# Reshaping a minibinder for a Calditrichota phosphoesterase

The target is a phosphoesterase from Calditrichota, possibly one domain of a larger protein.

Target sequence: MKVGLISDTHGYLAPEVFSIFEGVELILHAGDIGNEQVIAELSAIAPVKAVYGNSDRFPLVSRYKRMNFFRLQKFYVCLTHIVSSPKTFAFQLFKMDKNVDVVIFGHTHRAEQARFKDILFVNPGSASQPRYGKAKSVAIMVVSNENIKVDFKYF

Its binding site is an exposed helix with the surrounding loops, strands and helices, approached here by an 88-residue helical minibinder.

Starting binder: NPENSTPAGQAAAREAFRRLMAALETGRPSFEDAKRNVAILYENNDKLRAEFAMKLHEARGRLSPEAVQIFTEALIEVGEEEYRRRFQ

The two are predicted to dock like this:
């Protein structure tokens, strides 16, 4: 299963995303969407699951949740916007009795992944507003019966 | 992702795309027609669906806010229906 990971679009969807996400079966948007048209354009590529971010307003904050939990094959996924640290967030998930395999997040505009206590943390970066001197980014997550692989795409 | 669609399904997708493009050109979409035609593209031709979204993106500066909203809601609603059908 190929999954498109995108975040921090801030109301603009770059044309490169349409070709990068060709053949994905699902798109996860980790927040700071900007407007509903970003979701509409992504929905033309594949079904979208999204959360709102701290800069999102009405109607996005009434249409989407702050945090989502769902299963992709064997793996339990948390989609959220802000993760201050993998360690702190993993502790919060443990207190909630959530056995999560992967956390998809955004906010920092940094493409990164890290592992803590068998939890994979993935930030696809910003598709529109990278940190100064950095490229825009998204990620492709491949979910198989045995593992999750993440490939960052810069443009 | 072009589906292994039947010749009838591919023909339906081409007609649905033509109707979406005509609505884009006139700037006078109907919500129910837009929903129906996007759903036909979801079922039969992913490439034409993605092409329509790019054409809508290119045209948004000349469309009324109401026309943009009609297309936006149609795409979002069909996408949500497809999510439920495939993953729930």
């Amino acid at each position: 299963m190929k999954v498109g990971l995108i975040s921090d679009t801030h109301g603009y969807l770059a044309p490169e995303v349409f070709s990068i996400f060709e053949g994905v079966e699902l798109i996860l948007h980790a927040g700071d969407i900007g407007n509903e048209q970003v979701i509409a354009e992504l929905s033309a590529i594949a079904p979208v699951k999204a959360v709102y971010g701290n800069s999102d307003r009405f109607p996005l904050v009434s249409r989407y949740k702050r945090m989502n939990f769902f299963r992709l094959q064997k793996f339990y996924v948390c989609l959220t916007h802000i993760v201050s640290s993998p360690k702190t967030f993993a502790f919060q998930l443990f207190k909630m009795d959530k056995n999560v395999d992967v956390v998809i997040f955004g906010h920092t505009h940094r493409a990164e992944q890290a592992r803590f206590k068998d939890i994979l943390f993935v930030n696809p970066g910003s598709a529109s507003q990278p940190r100064y001197g950095k490229a825009k980014s998204v990620a492709i997550m491949v979910v198989s019966n045995e593992n999750i692989k993440v490939d960052f795409k810069y443009f | 992702n072009p589906e292994n669609s039947t010749p009838a399904g591919q023909a339906a997708a081409r007609e649905a795309f033509r109707r979406l493009m005509a609505a884009l050109e006139t700037g006078r979409p109907s919500f129910e027609d837009a929903k129906r035609n996007v759903a036909i593209l979801y079922e039969n031709n992913d490439k034409l669906r993605a092409e329509f979204a790019m054409k809508l993106h290119e045209a948004r500066g000349r469309l009324s806010p109401e026309a943009v909203q009609i297309f936006t809601e149609a795409l979002i609603e069909v996408g949500e229906e497809e999510y439920r059908r495939r993953f729930q």

The target's central helix runs from polar Glu36, Gln37 and Glu41 across small Ala40 and Ala44 toward a loop holding Pro47. Target Phe18 and Arg63 flank it, while Met1, Glu25, Leu26 and Lys49 lie near the loop. The binder meets this surface mainly with its third and fourth helices.

All structures and effects on binding here are computed rather than measured, and may be mistaken. Every change is to the binder, and each mutant is compared with the current lead, the best design so far.

## 1. Tyr42Arg/His57Arg

What happens when arginines replace two aromatic residues? Predicted binding is improved with Tyr42Arg/His57Arg, which becomes the current lead.

In helix 3, His57 hydrogen-bonds to target Glu41. The longer, positive Arg57 forms a salt bridge with it and also hydrogen-bonds to the target's Leu13 backbone. In helix 2, Arg42 gives up the tyrosine's contacts with target Ser43 and Pro47. Elsewhere, binder Glu82 meets Pro47 and binder Arg86 pairs with target Glu25. Arg57 plausibly contributes, but neither change is tested alone.

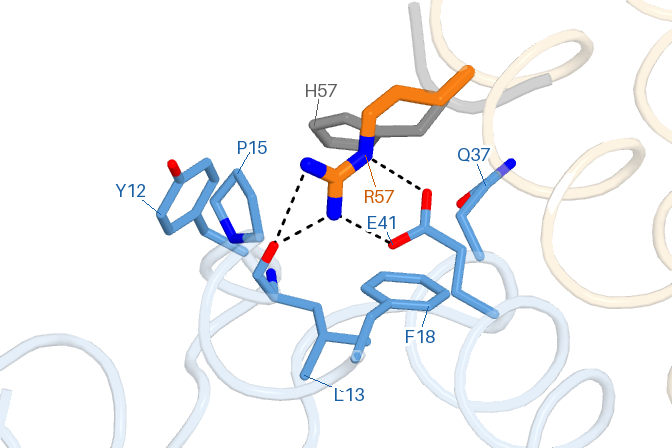
His57Arg near target Leu13, Phe18 and Glu41, with the old side chain gray, the new one orange and target residues blue. Throughout, dashed lines are the polar contacts of just the one model drawn; some don't hold up in repeat predictions, and the text doesn't count them.

## 2. Glu73Ala/Tyr83Phe

How does helix 4 respond to removing a carboxylate and a hydroxyl? Glu73Ala/Tyr83Phe gives a large predicted loss.

Ala73 escapes the like charge of target Glu36 but surrenders a salt bridge to target Arg63. Phe83 still rests against target Leu26 and Lys49, though no longer Pro47. The bridge may be worth more than the repulsion costs, although the missing hydroxyl could also matter.

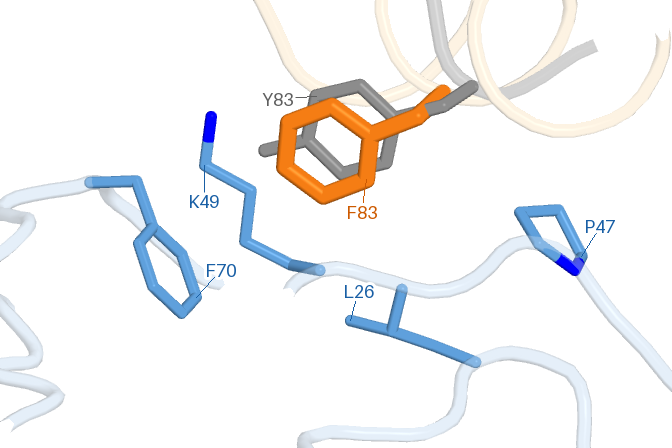
Tyr83Phe beside target Leu26, Pro47 and Lys49.

## 3. Arg49Lys/Arg86Met

Can lysine and methionine stand in for two arginines? The modelled interface deteriorates sharply with Arg49Lys/Arg86Met.

In helix 3, Arg49 hydrogen-bonds to the target backbone at Ala44 and Ile45, whereas Lys49 bonds at Ser43. In helix 4, uncharged Met86 cannot keep the salt bridge to target Glu25. Either the shifted bonding or the missing charge pair could be responsible.

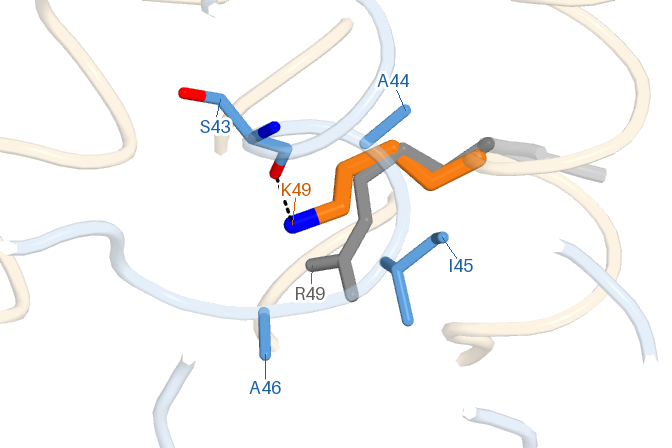
Arg49Lys beside target Ser43, Ala44 and Ile45.

## 4. Ala50Leu/Gly79Tyr

What does extra bulk do at two small positions in helices 3 and 4? Ala50Leu/Gly79Tyr ranks far worse.

In the current lead, Ala50 just grazes target Ala44, as Gly79 does target Pro47. The mutant cannot be placed reliably on the target, so its contacts are unknown. Perhaps one or both positions lack room for a large side chain.

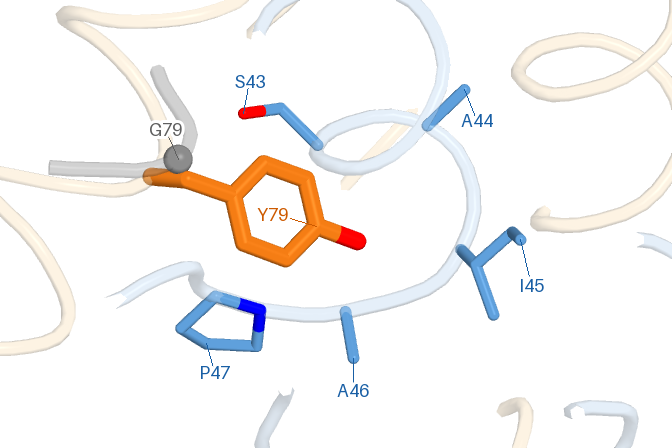
Gly79Tyr with the target stretch from Ser43 to Pro47.

## 5. Arg60Lys/Thr72Tyr

What follows from a lysine in helix 3 and an aromatic ring in helix 4? Arg60Lys/Thr72Tyr brings a predicted gain and becomes the current lead.

Arg60 touches target Gln37 and pairs with target Glu41; Lys60 instead hydrogen-bonds to Gln37. Thr72 touches target Glu36 and Ala40, while Tyr72 covers Gln37 and Ala40 and also hydrogen-bonds to Gln37. A hydroxyl-tipped ring plausibly suits an amide beside a small hydrophobic patch. Binder Ala50 and Ala53 also settle against target Phe18, and binder Leu75 against target Ala44.

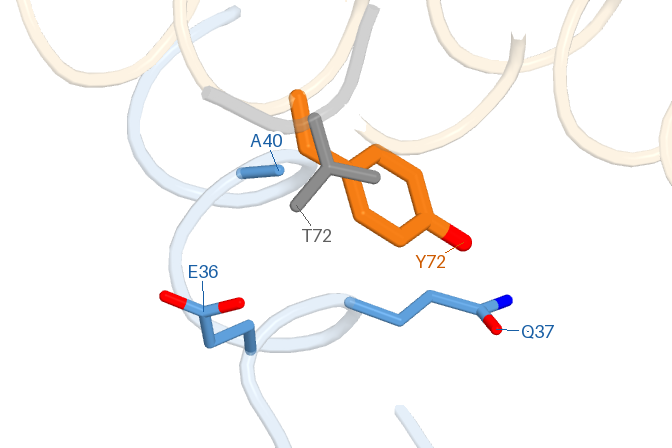
Thr72Tyr beside target Glu36, Gln37 and Ala40.

## 6. Lys60Ser/Gln69Arg

What if one polar side chain shrinks while another grows? Predicted binding is essentially unchanged by Lys60Ser/Gln69Arg, so the current lead stays.

Ser60 loses the hydrogen bond to target Gln37. In helix 4, Arg69 loses the glutamine's bond to target Glu36 and forms no lasting salt bridge, despite its complementary charge. Both bonds appear dispensable, perhaps because water readily replaces them.

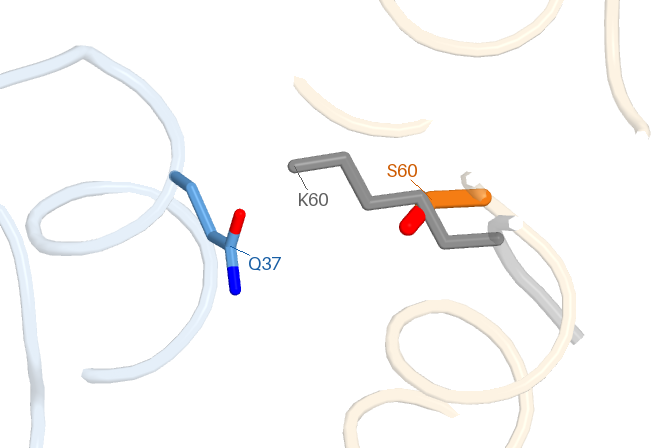
Lys60Ser beside target Gln37.

## 7. Arg42Phe/Tyr72Thr

How does the binder fare with a ring added at 42 and removed at 72? Predicted binding is greatly reduced for Arg42Phe/Tyr72Thr.

Phe42 lies against target Ser43, Ala46 and Pro47, a region Arg42 only brushes. Thr72 returns to target Glu36 and Ala40, leaving target Gln37 without its bonds to binder positions 72 and 60. Binder Ala50 and Ala53 also leave target Phe18. This suggests that Tyr72 helps seat the binder, though Phe42 may carry its own cost.

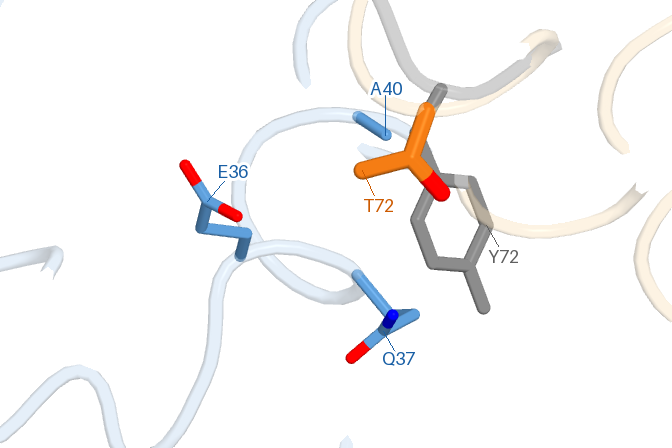
Tyr72Thr beside target Glu36, Gln37 and Ala40.

## 8. Pro2Ser/Gln69Arg

What does arginine at 69 do alongside a change in the N-terminal loop? Pro2Ser/Gln69Arg ranks about level with the current lead and is not kept.

Neither proline nor serine at position 2 engages the target steadily. Arg69 again drops the hydrogen bond to target Glu36, supporting the inference that it contributes little.

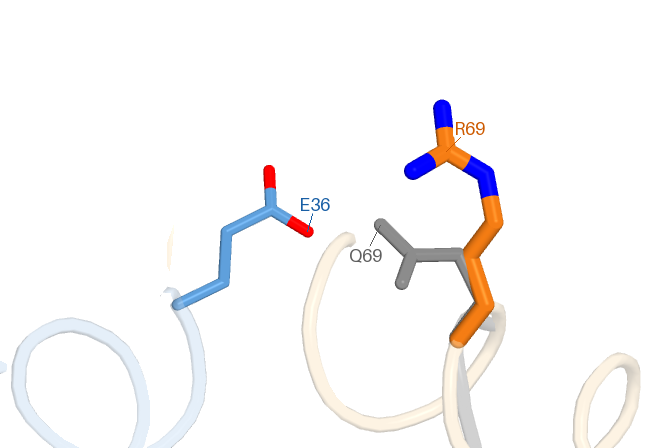
Gln69Arg beside target Glu36.

## 9. Arg49Val/Tyr72His

What comes of a short hydrophobic residue at 49 and a smaller ring at 72? Arg49Val/Tyr72His leaves predicted binding about the same, and the current lead stands.

Val49 still touches target Ala44, but its side chain cannot hydrogen-bond. His72 covers target Gln37 and Ala40 without the tyrosine's hydrogen bond, and binder Ala53 slips off target Phe18. Covering the surface may matter more than hydrogen bonding at both changed positions.

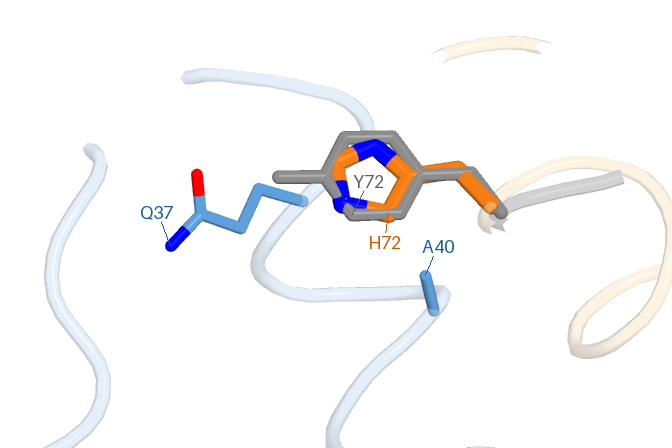
Tyr72His beside target Gln37 and Ala40.

## 10. Ala53Val/Arg57Lys

How does helix 3 take valine and lysine on neighbouring turns? The result of Ala53Val/Arg57Lys is a large predicted loss.

Lys57 keeps the salt bridge to target Glu41 but loses the bond to the target's Leu13 backbone. Branched Val53 meets Glu41 instead of target Phe18. Binder Ala50 and Met54 also lose Phe18, and binder Arg49 its bond to target Ile45. Uncovering the aromatic patch is a likely cost, and either change might cause it.

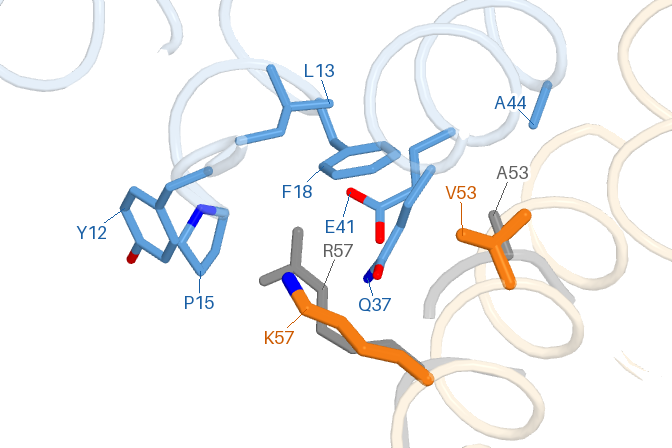
Ala53Val/Arg57Lys near target Leu13, Phe18, Glu41 and Ala44.

## 11. Leu75Arg/Tyr83Glu

What do two new charges do in helix 4? Leu75Arg/Tyr83Glu ranks far worse.

No dependable bound arrangement emerges. In the current lead, Leu75 covers target Ala40 and Ala44, whose methyl groups offer nothing to balance a charge, and Tyr83 lies against target Leu26 and Lys49. Burying arginine is a plausible penalty, as is replacing the ring with a carboxylate.

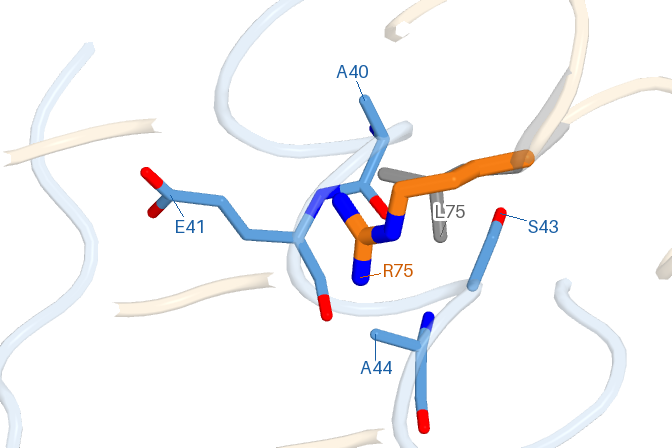
Leu75Arg, with the mutant laid onto the earlier design's pose, near target Ala40, Glu41, Ser43 and Ala44.

## 12. Ala53Met/Glu82Trp

What is the effect of larger hydrophobic residues at 53 and 82? With Ala53Met/Glu82Trp, the modelled interface deteriorates markedly.

Met53 keeps target Phe18 and reaches target Glu41 and Ala44, while binder Ala50 loses Phe18. In helix 4, Trp82 touches target Pro47 as the glutamate does. These contacts do not readily explain so large a loss, though crowding at 53 would fit the valine mutant too.

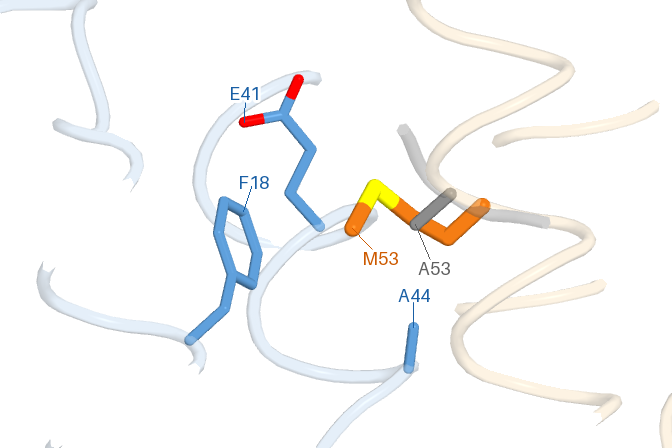
Ala53Met among target Phe18, Glu41 and Ala44.

## 13. Tyr72Ser/Tyr83Val

Can smaller residues do the work of two tyrosines? Predicted binding is reduced by Tyr72Ser/Tyr83Val.

Ser72 preserves the hydrogen bond to target Gln37 but no longer covers it or target Ala40. Val83 keeps target Lys49 and trades target Leu26 for Pro47. Binder Ala50 and Ala53 lose target Phe18, as in the Thr72 mutant. This again points toward a ring at 72, although Val83 may share responsibility.

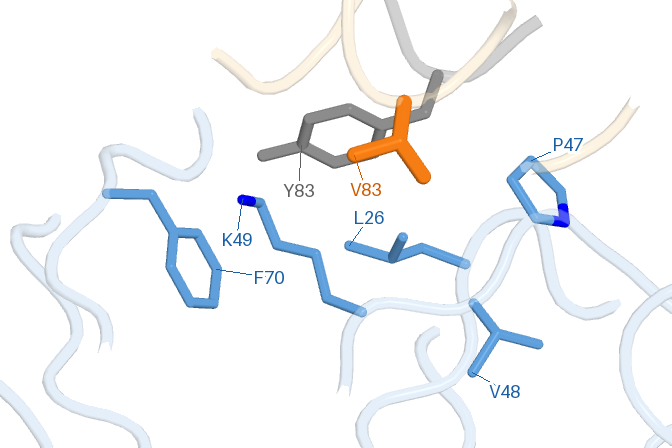
Tyr83Val beside target Leu26, Pro47 and Lys49.

## 14. Arg42Met/Tyr83Gln

What about flexible, uncharged side chains at 42 and 83? Arg42Met/Tyr83Gln produces no clear predicted gain or loss and is not carried forward.

Met42, like the arginine, only skims the target. Gln83 leaves target Leu26 but touches target Pro47 and Lys49, hydrogen-bonding to the latter. Binder Ala53 loses target Phe18. Position 83 apparently need not be aromatic, perhaps because the amide's new bond compensates.

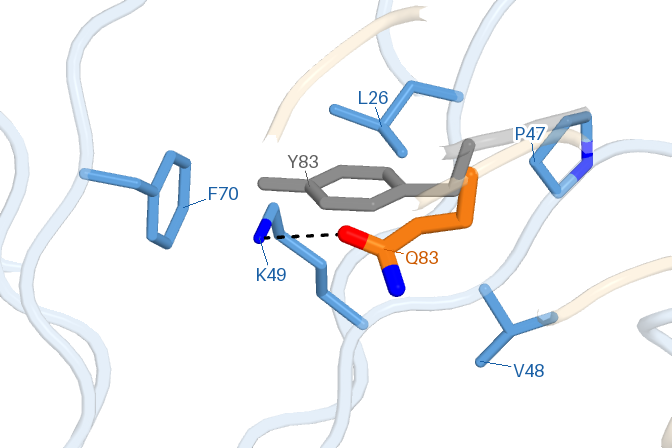
Tyr83Gln beside target Leu26, Pro47 and Lys49.

## 15. Arg49Leu/Glu80Asp

What happens with leucine at 49 and a shorter acid in helix 4? Predicted binding is roughly unchanged with Arg49Leu/Glu80Asp, leaving the current lead in place.

Like valine, Leu49 retains contact with target Ala44 without the backbone hydrogen bonds. Asp80 loses the salt bridge to target Arg63. That bridge seems expendable here, possibly because binder Glu73 can also pair with Arg63.

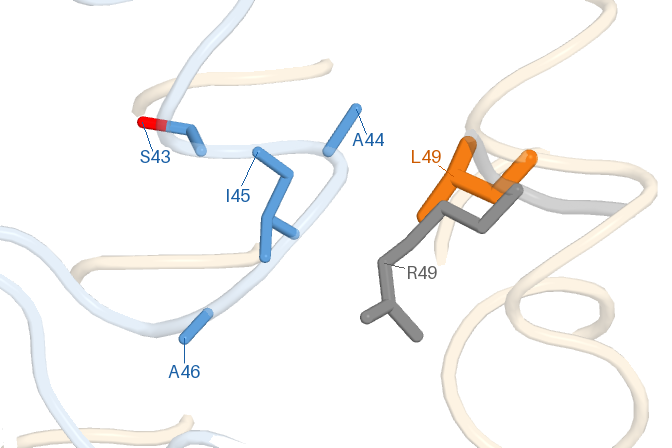
Arg49Leu beside target Ser43, Ala44 and Ile45.

## 16. Asp46Asn/Arg49Ser

How do neutral polar residues compare with two charged ones in helix 3? Asp46Asn/Arg49Ser ranks better and becomes the current lead.

Asp46 has no stable target contact, whereas Asn46 lightly touches target Ala44 and Ile45. Ser49 keeps a hydrogen bond to the Ala44 backbone, giving up the one to Ile45, and binder Arg42 now rests against Ala44. The smaller serine may make room for Arg42, but its effect cannot be separated from that of Asn46.

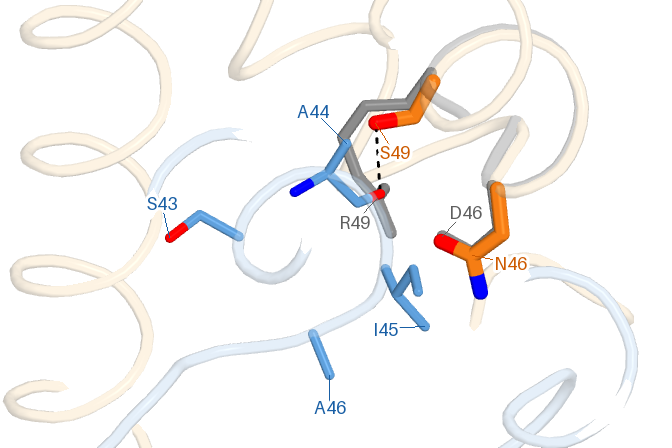
Asp46Asn/Arg49Ser beside target Ser43, Ala44, Ile45 and Ala46.

## The resulting design

The best design overall is mutant 16, carrying Tyr42Arg/Asp46Asn/Arg49Ser/His57Arg/Arg60Lys/Thr72Tyr. It ranks far better than the start, and its interface is predicted with confidence.

Final binder: NPENSTPAGQAAAREAFRRLMAALETGRPSFEDAKRNVAILRENNNKLSAEFAMKLREAKGRLSPEAVQIFYEALIEVGEEEYRRRFQ

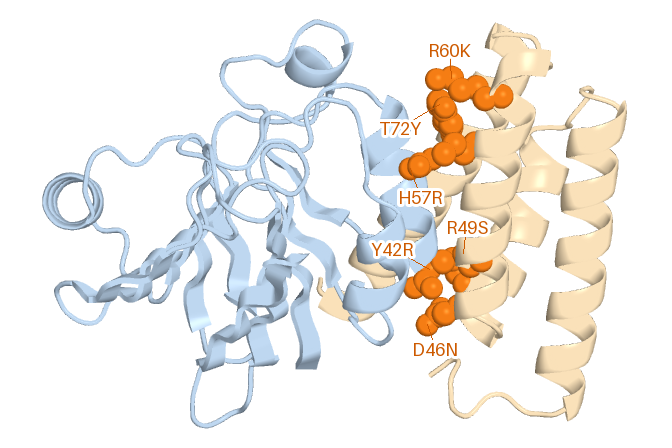
The whole final complex, with the target pale blue, the binder pale orange and side chains that differ from the start as orange spheres.

## What this target wants from a binder

Because the changes come in pairs, preferences at single positions are inferences. The predictions favor a close-fitting hydrophobic centre: binder Ala50, Ala53 and Met54 against target Phe18, and binder Leu75 and Ile76 around target Ala40. They also favor a ring at binder position 72, tyrosine or histidine, over target Gln37 and Ala40.

Around this centre, the favored designs pair binder Arg57 with target Glu41 and the Leu13 backbone, binder Glu73 with target Arg63, and binder Arg86 with target Glu25. Near target Ala44, neutral Ser49 with Asn46 ranks best, alongside binder Arg42 bonding to the target's Ile45 backbone. Valine and leucine also appear acceptable at binder position 49, as does glutamine at 83, and the polar contacts from 60, 69 and 80 seem optional.

The predictions argue against mutants that add bulk at binder positions 50, 53 or 79, put charges at 75 and 83, shrink 72 to serine or threonine, or remove the salt bridges from 73 or 86.